The starting design is an 80-residue minibinder for a bacterial CHRD domain-containing protein.

Target sequence: MKRLILFAMLGCAPIAGAWAQTPNNEFIGNLRGANEVPALSTTAKGEFRSYVYNGTLRFKLSYGRLEGSVTQAHIHLGQPAVNGGIAVWLCSNMASPPTPPGVMPCPPAPATITGIITPNMVVGPAAQGLAPGEFNELIRSMLKGITYANVHSDLFPGGEARGKVNPP

Starting design: MSEEEEEEDEELVEFYKIYAENYRYMFELLFKANNLEGLLSALAFFKEAAAHMDPSERQRKVVDEAIEEFEEIIEEAKKR

The two are predicted to dock like this:
């Protein structure tokens, strides 16, 4: 009995090959002004980290050293050096563009927020072929590295800190 | 519970604490604005989003304590 348990515990099932598969559920982004389009010389920085779980995207966003006051934050569908449409609001203090229901406000910097993105919070951008509610297509875009996280401020309404979102 | 499972649980407990703190901030703004409909809506969204996560017992305790706090704020708002 002890010898059989030893074989089983030592991984007579070391599924080494089975667990070599890279998980496709984590996405990160490092936000800087230098990644804006056009590039900004700003002290601002942020970090986006997220995990796909049970058909949702749970996230943590931090931002600080903003020269302006934070107004909103999003995930956008756009490759590096291109401005793309909003896919998801992470937080917003704005009435325009209209904030979807359930989006929390952005606390003043420095701040850390966490949130849970459900499929109904994916708003598009439909003009770029991502229909509202297409959560799996958003995740596929994040896997392709054609999305970015962006923190906007009153001084830089087009964005003050930006980072490409992709697997680590 | 393994050490790895305990670490993941601690990370999610922290996640839910920050999540609740973000909603506390929203509640403060809505309460100051006398926006009872907004408070009720915010609580409903908090509960709905958390239900998707399948929280552990420790994580659920964080969520439930936050809900209790938010319900108390709503009861105070009804008195205004």
């Amino acid at each position: 009995m002890k010898r059989l348990i030893l074989f089983a515990m030592l991984g007579c099932a070391p599924i080494a090959g089975a667990w070599a598969q890279t998980p496709n559920n984590e996405f990160i982004g490092n936000l800087r002004g230098a990644n804006e389009v056009p590039a900004l010389s700003t002290t601002a920085k942020g970090e986006f980290r997220s995990y796909v779980y049970n058909g949702t995207l749970r996230f943590k966003l931090s931002y600080g050293r903003l020269e302006g006051s934070v107004t909103q934050a999003h995930i956008h569908l756009g490759q590096p050096a291109v401005n793309g449409g909003i896919a998801v609001w992470l937080c917003s203090n704005m009435a325009s563009p209209p904030t979807p229901p359930g989006v929390m406000p952005c606390p003043p910097a420095p701040a850390t927020i966490t949130g849970i993105i459900t499929p109904n919070m994916v708003v598009g951008p439909a003009a770029q072929g991502l229909a509202p509610g297409e959560f799996n297509e958003l995740i596929r875009s994040m896997l392709k590295g054609i999305t970015y996280a962006n923190v906007h401020s009153d001084l830089f309404p087009g964005g003050e800190a930006r980072g490409k979102v992709n697997p680590p | 519970m393994s050490e790895e499972e305990e670490e993941e649980d601690e990370e999610l407990v922290e996640f839910y604490k920050i999540y609740a703190e973000n909603y506390r901030y929203m509640f403060e703004l809505l309460f100051k604005a006398n926006n009872l409909e907004g408070l009720l809506s915010a609580l409903a969204f908090f509960k709905e989003a958390a239900a998707h996560m399948d929280p552990s017992e420790r994580q659920r305790k964080v969520v439930d304590e936050a809900i209790e706090e938010f319900e108390e704020i709503i009861e105070e708002a009804k008195k205004r």

All structures and binding effects described here are computed predictions, with no laboratory measurements behind them.

The binder lays two helices against a patch of strands and loops. From the first helix, Phe15, Ile18, Tyr19 and Asn22 cover the target strand running from Thr112 to Ile116, with hydrogen bonds to the target's Thr114. Further along, Tyr23, Tyr25, Met26 and Leu29 meet the target loop containing Met104, Pro105 and Pro107. From the second helix, Phe45 rests on the target's Pro101 and Gly102, Ala49 and Met53 touch its Ile116, and His52 reaches its Asn54, Thr56 and Thr118.

Each mutant is built on, and compared with, the working design, meaning the best one so far. All edits are to the binder.

## Mutant 1: positions 18 and 22

What happens when Ile18Pro and Asn22Asp are made together in the first helix?

Result: The pair is computed to be strongly unfavorable and is discarded. Ile18 spans the target's Thr112, Ile113 and Thr114, whereas proline only grazes Thr114. Asp22 still hydrogen-bonds to the target backbone at Thr114 but loses contact with Ile113. The main-chain hydrogen bonds from binder residues 15 and 19 to Thr114 also disappear. Proline lacks the amide hydrogen a helix needs, so local distortion is plausible, though the new negative charge could share the blame.

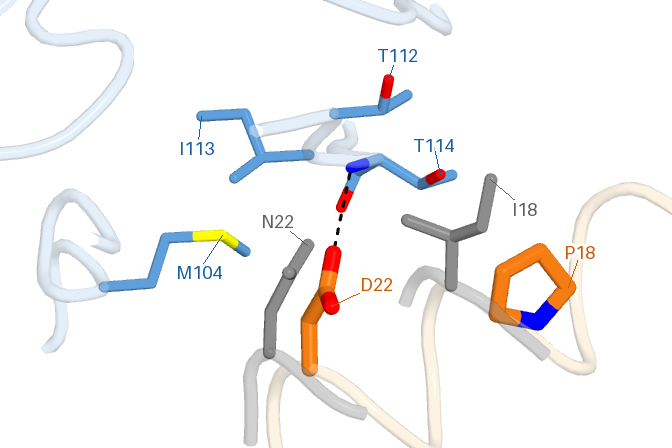
Ile18Pro and Asn22Asp beside target Met104 and Thr112 to Thr114, with old side chains in gray, new ones in orange and target residues in blue. Only one of the repeated predictions is pictured each time, with dashes for its possible hydrogen bonds; the description keeps to bonds found in a majority of the models.

## Mutant 2: positions 12 and 22

How does the first helix respond to Leu12Ile with Asn22His?

Result: This combination is computed to be unfavorable, so the working design stands. Position 12 trades a faint contact with the target's Arg58 for an equally faint one with its Tyr51. His22 preserves the asparagine's contacts, reaches the target's Pro107 and adds a hydrogen bond to the backbone of Pro105. These contacts do not explain the setback, and neither edit is tested alone.

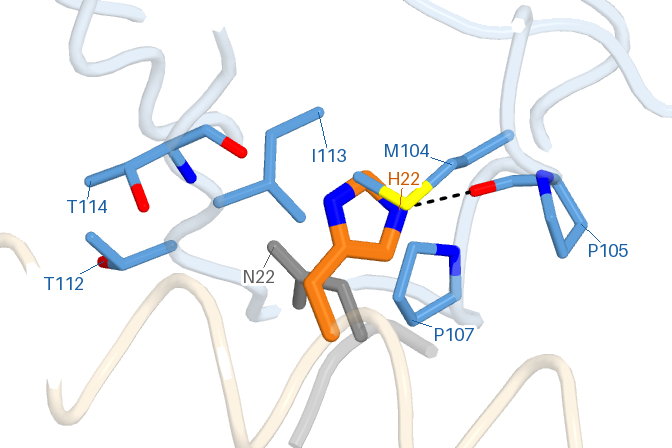
Asn22His with target Met104, Pro105, Pro107 and Thr112 to Thr114.

## Mutant 3: position 15

What is the effect of Phe15Leu, in the first helix?

Result: The edit is computed to be strongly unfavorable and is dropped. Phe15 lies across the target's Arg58, Thr114, Gly115 and Ile116. With leucine, the binder cannot be placed reliably, so its new contacts are unknown. Glycine has no side chain and leaves room for a flat ring to lie close to the strand. Leucine, smaller and branched, probably cannot cover that surface as well, despite also being hydrophobic.

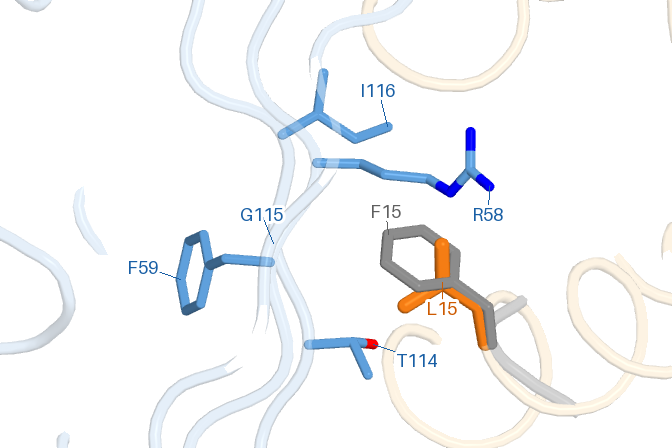
Phe15Leu, with the mutant laid onto the earlier design's pose, near target Arg58, Phe59 and Thr114 to Ile116.

## Mutant 4: position 53

What follows from Met53Gln, at the end of the second helix?

Result: Glutamine is computed to be favorable, and this mutant becomes the working design. Methionine contacts only the target's Ile116. Glutamine keeps that contact and adds hydrogen bonds to the target's Thr56 and Arg58. The position appears to lie where nonpolar and polar surfaces meet, which would suit a side chain with a short hydrocarbon stem and an amide tip.

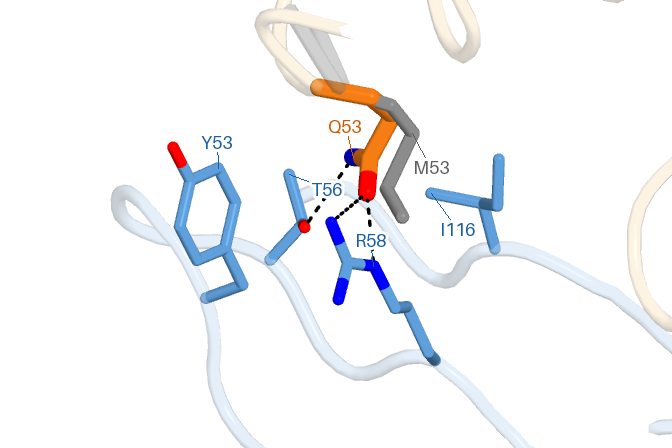
Met53Gln among target Tyr53, Thr56, Arg58 and Ile116.

## Mutant 5: position 53 again

How does Gln53Glu, which changes charge but hardly changes shape, compare?

Result: The charged version is computed to be unfavorable, and Gln53 stays. Glutamate still touches the target's Ile116 and forms a salt bridge with Arg58, but the hydrogen bond to Thr56 is gone. An amide can both donate and accept hydrogen bonds, while a carboxylate only accepts and costs more to strip of water. The salt bridge apparently does not repay those losses.

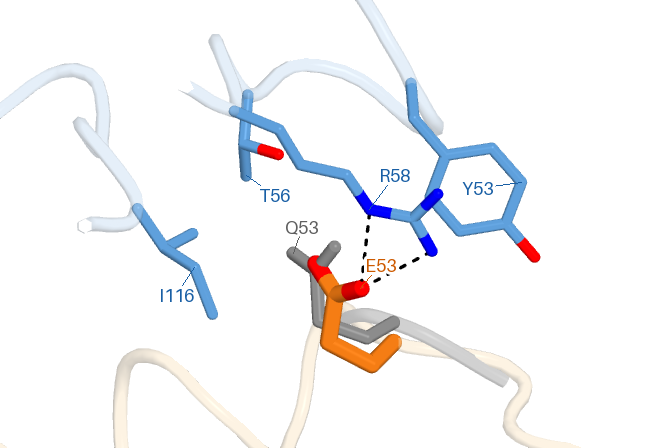
Gln53Glu, with the old binder laid onto the new pose, near target Tyr53, Thr56, Arg58 and Ile116.

## Mutant 6: positions 26 and 49

What do Met26Trp in the first helix and Ala49Met in the second do together?

Result: Together they are computed to be favorable, and both are carried forward. Trp26 retains the methionine's contacts with the target's Met104 and Pro105 and extends over Gly102 and Val103. Met49 reaches the target's Thr118 as well as Ile116. Elsewhere, the binder's Asn22 gains a hydrogen bond to the target backbone at Thr112, while some contacts from Tyr19, Tyr23 and His52 lapse. Both larger side chains plausibly bury more surface, but their contributions cannot be separated.

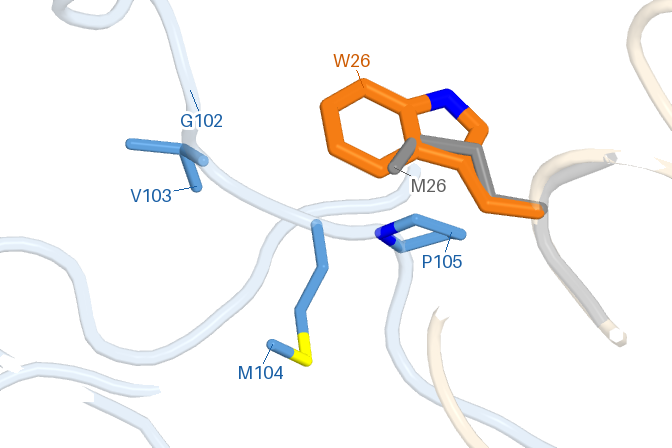
Met26Trp, with the old binder laid onto the new pose, beside target Gly102, Val103, Met104 and Pro105.

## Mutant 7: positions 5, 11 and 22

How do the first-helix edits Glu5Gln, Glu11Asn and Asn22Phe fare?

Result: The set is computed to be strongly unfavorable and is not kept. Positions 5 and 11 have no lasting contact with the target before or after. Phe22 adds contacts with the target's Pro105 and Pro107, but its ring cannot replace the asparagine's hydrogen bonds to the backbone of Thr112 and Thr114. Leaving those backbone groups without a partner is a likely cost, although the other edits could matter through helix stability or charge.

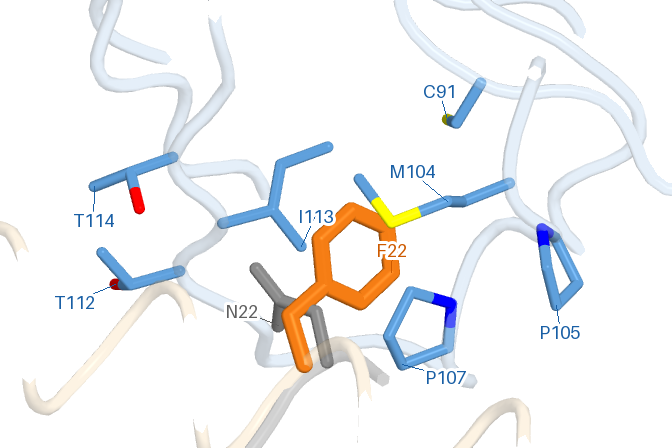
Asn22Phe with target Cys91, Met104, Pro105, Pro107 and Thr112 to Thr114.

## Mutant 8: position 8

What does Glu8Ala do, early in the first helix?

Result: The edit is computed to be roughly neutral, and the working design is unchanged. Neither glutamate nor alanine engages the target consistently, so removing this charge seems to cost the interface little.

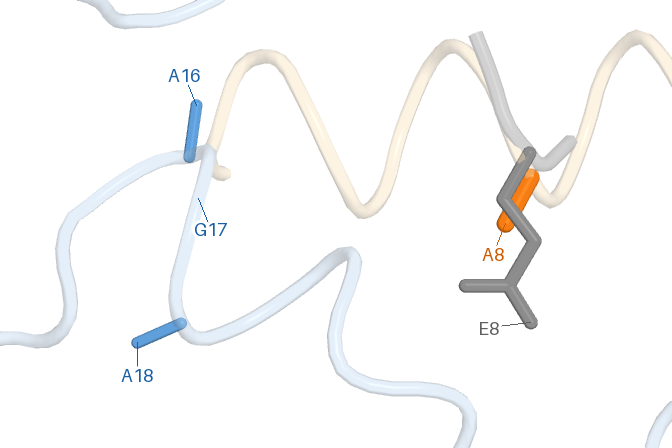
Glu8Ala with target Ala16, Gly17 and Ala18.

## Mutant 9: positions 8 and 54

What about Glu8Asp with Asp54Glu, in the loop after the second helix?

Result: No clear change is computed, and neither edit is adopted. Position 8 again makes no lasting contact. The longer Glu54 hydrogen-bonds to the target's Tyr53, which aspartate only brushes. A bond at the rim may add little because water can satisfy the same groups.

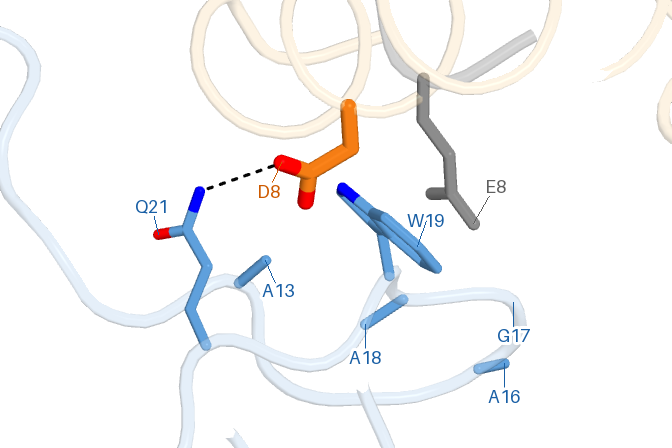
Glu8Asp with target Ala13, Ala16 to Trp19 and Gln21.

## Mutant 10: positions 12, 16 and 52

What comes of Leu12Met and Tyr16Leu in the first helix, with His52Leu in the second?

Result: This trio is computed to be favorable and enters the working design. Met12 rests against the target's Arg58, as leucine does by this stage, and position 16 has no persistent target contact with either residue. Leu52 keeps the main-chain hydrogen bond to the target's Asn54 and restores contact with Thr56. The binder's Phe15 now also touches the target's Phe59, and its Tyr19 adds contacts with Thr114 and Ile116. The helices may be seated more snugly, but no single edit can be credited.

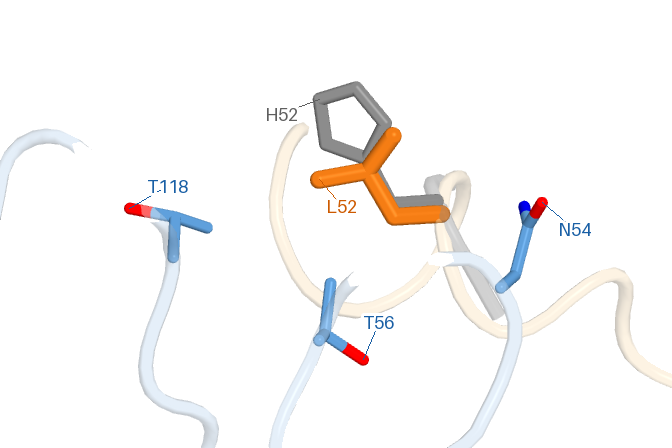
His52Leu beside target Asn54, Thr56 and Thr118.

## Mutant 11: positions 15, 52 and 53

What happens when Phe15Leu is combined with Leu52Arg and Gln53Met?

Result: A strongly unfavorable effect is computed, and all three are rejected. The binder shifts on the target. Leu15 only skims the target's Lys60 and Thr114, in place of the ring's broad coverage. Arg52 leaves the target's Asn54 and Thr56 for Thr118, and Met53 gives up the hydrogen bonds to Thr56 and Arg58. The single edits in mutants 3 and 4 suggest that positions 15 and 53 both contribute to the loss, while the arginine's part is unknown.

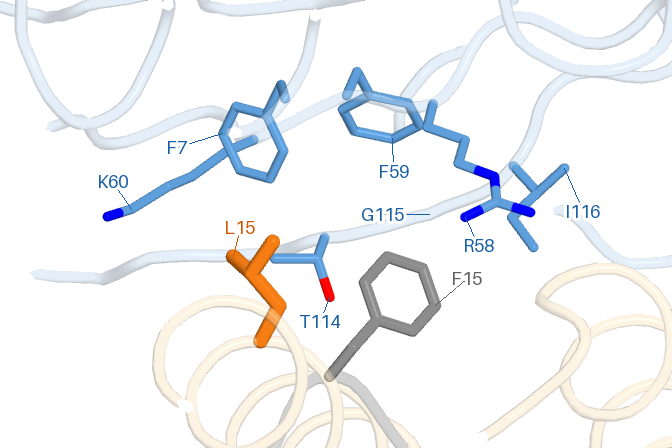
Phe15Leu with target Phe7, Arg58 to Lys60 and Thr114 to Ile116.

## Mutant 12: position 19

How does Tyr19Glu, in the middle of the first helix, affect the design?

Result: Glutamate is computed to be unfavorable here, so tyrosine remains. Tyr19 bridges the target's Met104 in the loop and Thr114, Gly115 and Ile116 in the strand. Glu19 keeps only the main-chain hydrogen bond to Thr114, and the binder's Tyr23 and Leu52 lose contacts too. A smaller, charged side chain seems a poor match for this largely nonpolar surface.

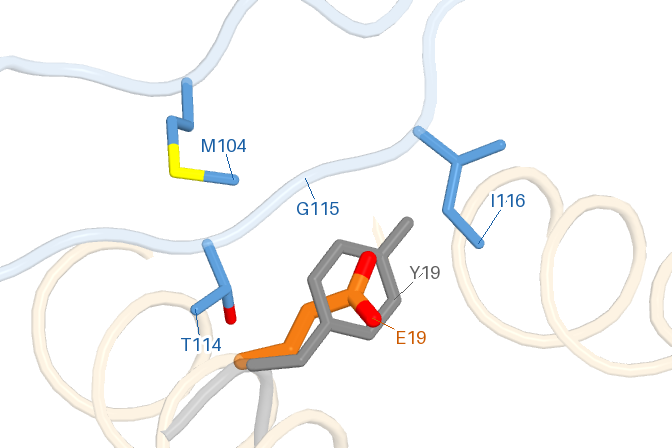
Tyr19Glu near target Met104, Thr114, Gly115 and Ile116.

## Mutant 13: positions 18 and 45

What is the outcome of Ile18His in the first helix with Phe45Asn in the second?

Result: The two edits are computed to be unfavorable as a pair and are set aside. His18 touches the target's Thr114 but no longer Thr112 or Ile113, and Asn45 scarcely reaches the target's Pro101 and Gly102, where phenylalanine rests. The binder's Phe15 also loses part of its hold. New hydrogen bonds from the binder's Asn22 and Asp54 apparently cannot offset the reduced nonpolar contact, though either edit could dominate.

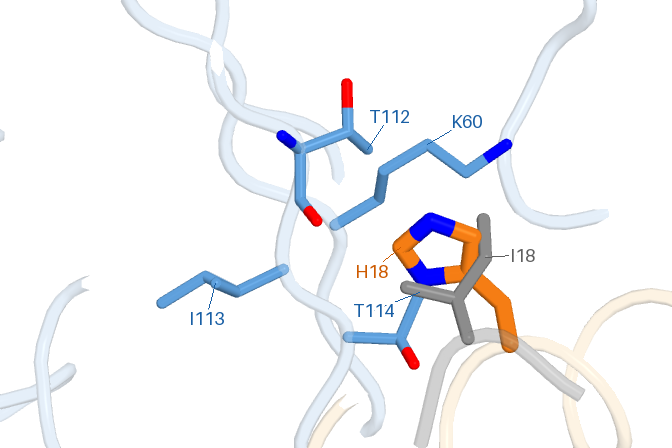
Ile18His with target Lys60, Thr112, Ile113 and Thr114.

## Mutant 14: position 52

What does Leu52Met do in the second helix?

Result: The swap is computed to make little difference, and leucine is retained. Methionine contacts the target's Thr118 instead of Thr56, and the main-chain hydrogen bond to its Asn54 is lost. This suggests that the bond is dispensable and that this edge accepts more than one nonpolar arrangement.

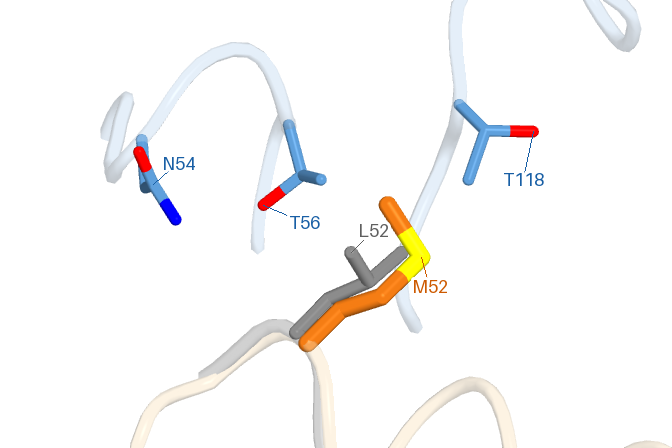
Leu52Met beside target Asn54, Thr56 and Thr118.

## Mutant 15: positions 18 and 22 again

How does Ile18Pro fare when paired with Asn22Arg?

Result: This pairing is computed to be strongly unfavorable and is discarded. The binder moves, and Pro18 contacts only the target's Thr114. Arg22 hydrogen-bonds to the target backbone at Leu90 and Thr114 but loses the bond to Thr112. As in mutant 1, the binder's Phe15 loses its main-chain bond to Thr114. The shared proline is the natural suspect, although position 22 changes in both cases.

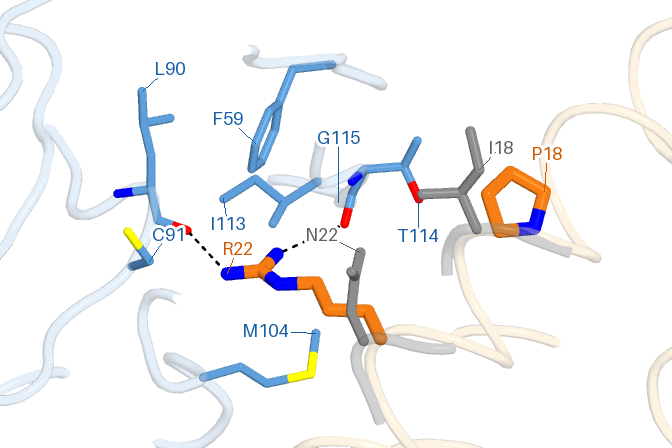
Ile18Pro and Asn22Arg with target Phe59, Leu90, Cys91, Met104 and Ile113 to Gly115.

## The final design

The best design is mutant 10, which carries Leu12Met, Tyr16Leu, Met26Trp, Ala49Met, His52Leu and Met53Gln. It is computed to be far more favorable than the start, and its interface is predicted with confidence.

Final design: MSEEEEEEDEEMVEFLKIYAENYRYWFELLFKANNLEGLLSALAFFKEMAALQDPSERQRKVVDEAIEEFEEIIEEAKKR

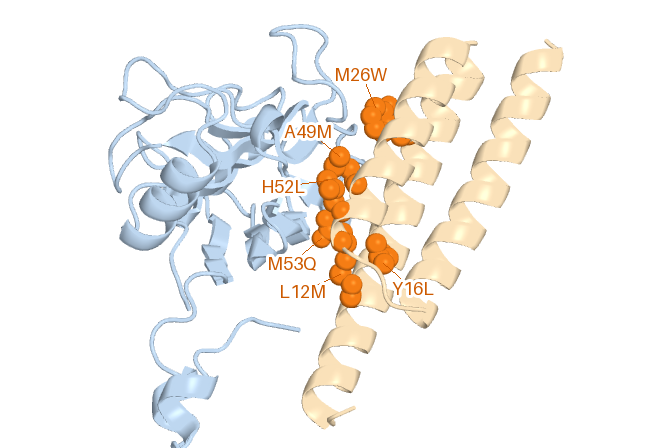
The whole final complex, with the target in pale blue, the binder in pale orange and side chains that differ from the start as orange spheres.

## What this target wants

The predictions favor aromatic rings at binder positions 15 and 19, lying across the target strand around Gly115, and a neutral amide at position 53 that meets the target's Thr56 and Arg58. Single edits support each of these choices.

With less certainty, because the edits come in groups, they favor isoleucine at binder position 18, asparagine at 22 to bond with the target backbone, and large hydrophobic side chains at 26, 45 and 49. Tryptophan at 26 and phenylalanine at 45 cover the target loop from Pro101 to Pro105, while methionine at 49 lies on its Ile116 and Thr118. Binder position 52 accepts leucine or methionine, and positions 8 and 54 tolerate the edits tried.

The predictions argue against leucine at 15, glutamate at 19 or 53, proline within the first helix, and trading the hydrogen bonds of Asn22 for bulk. An extra hydrogen bond or salt bridge does not by itself ensure better predicted binding.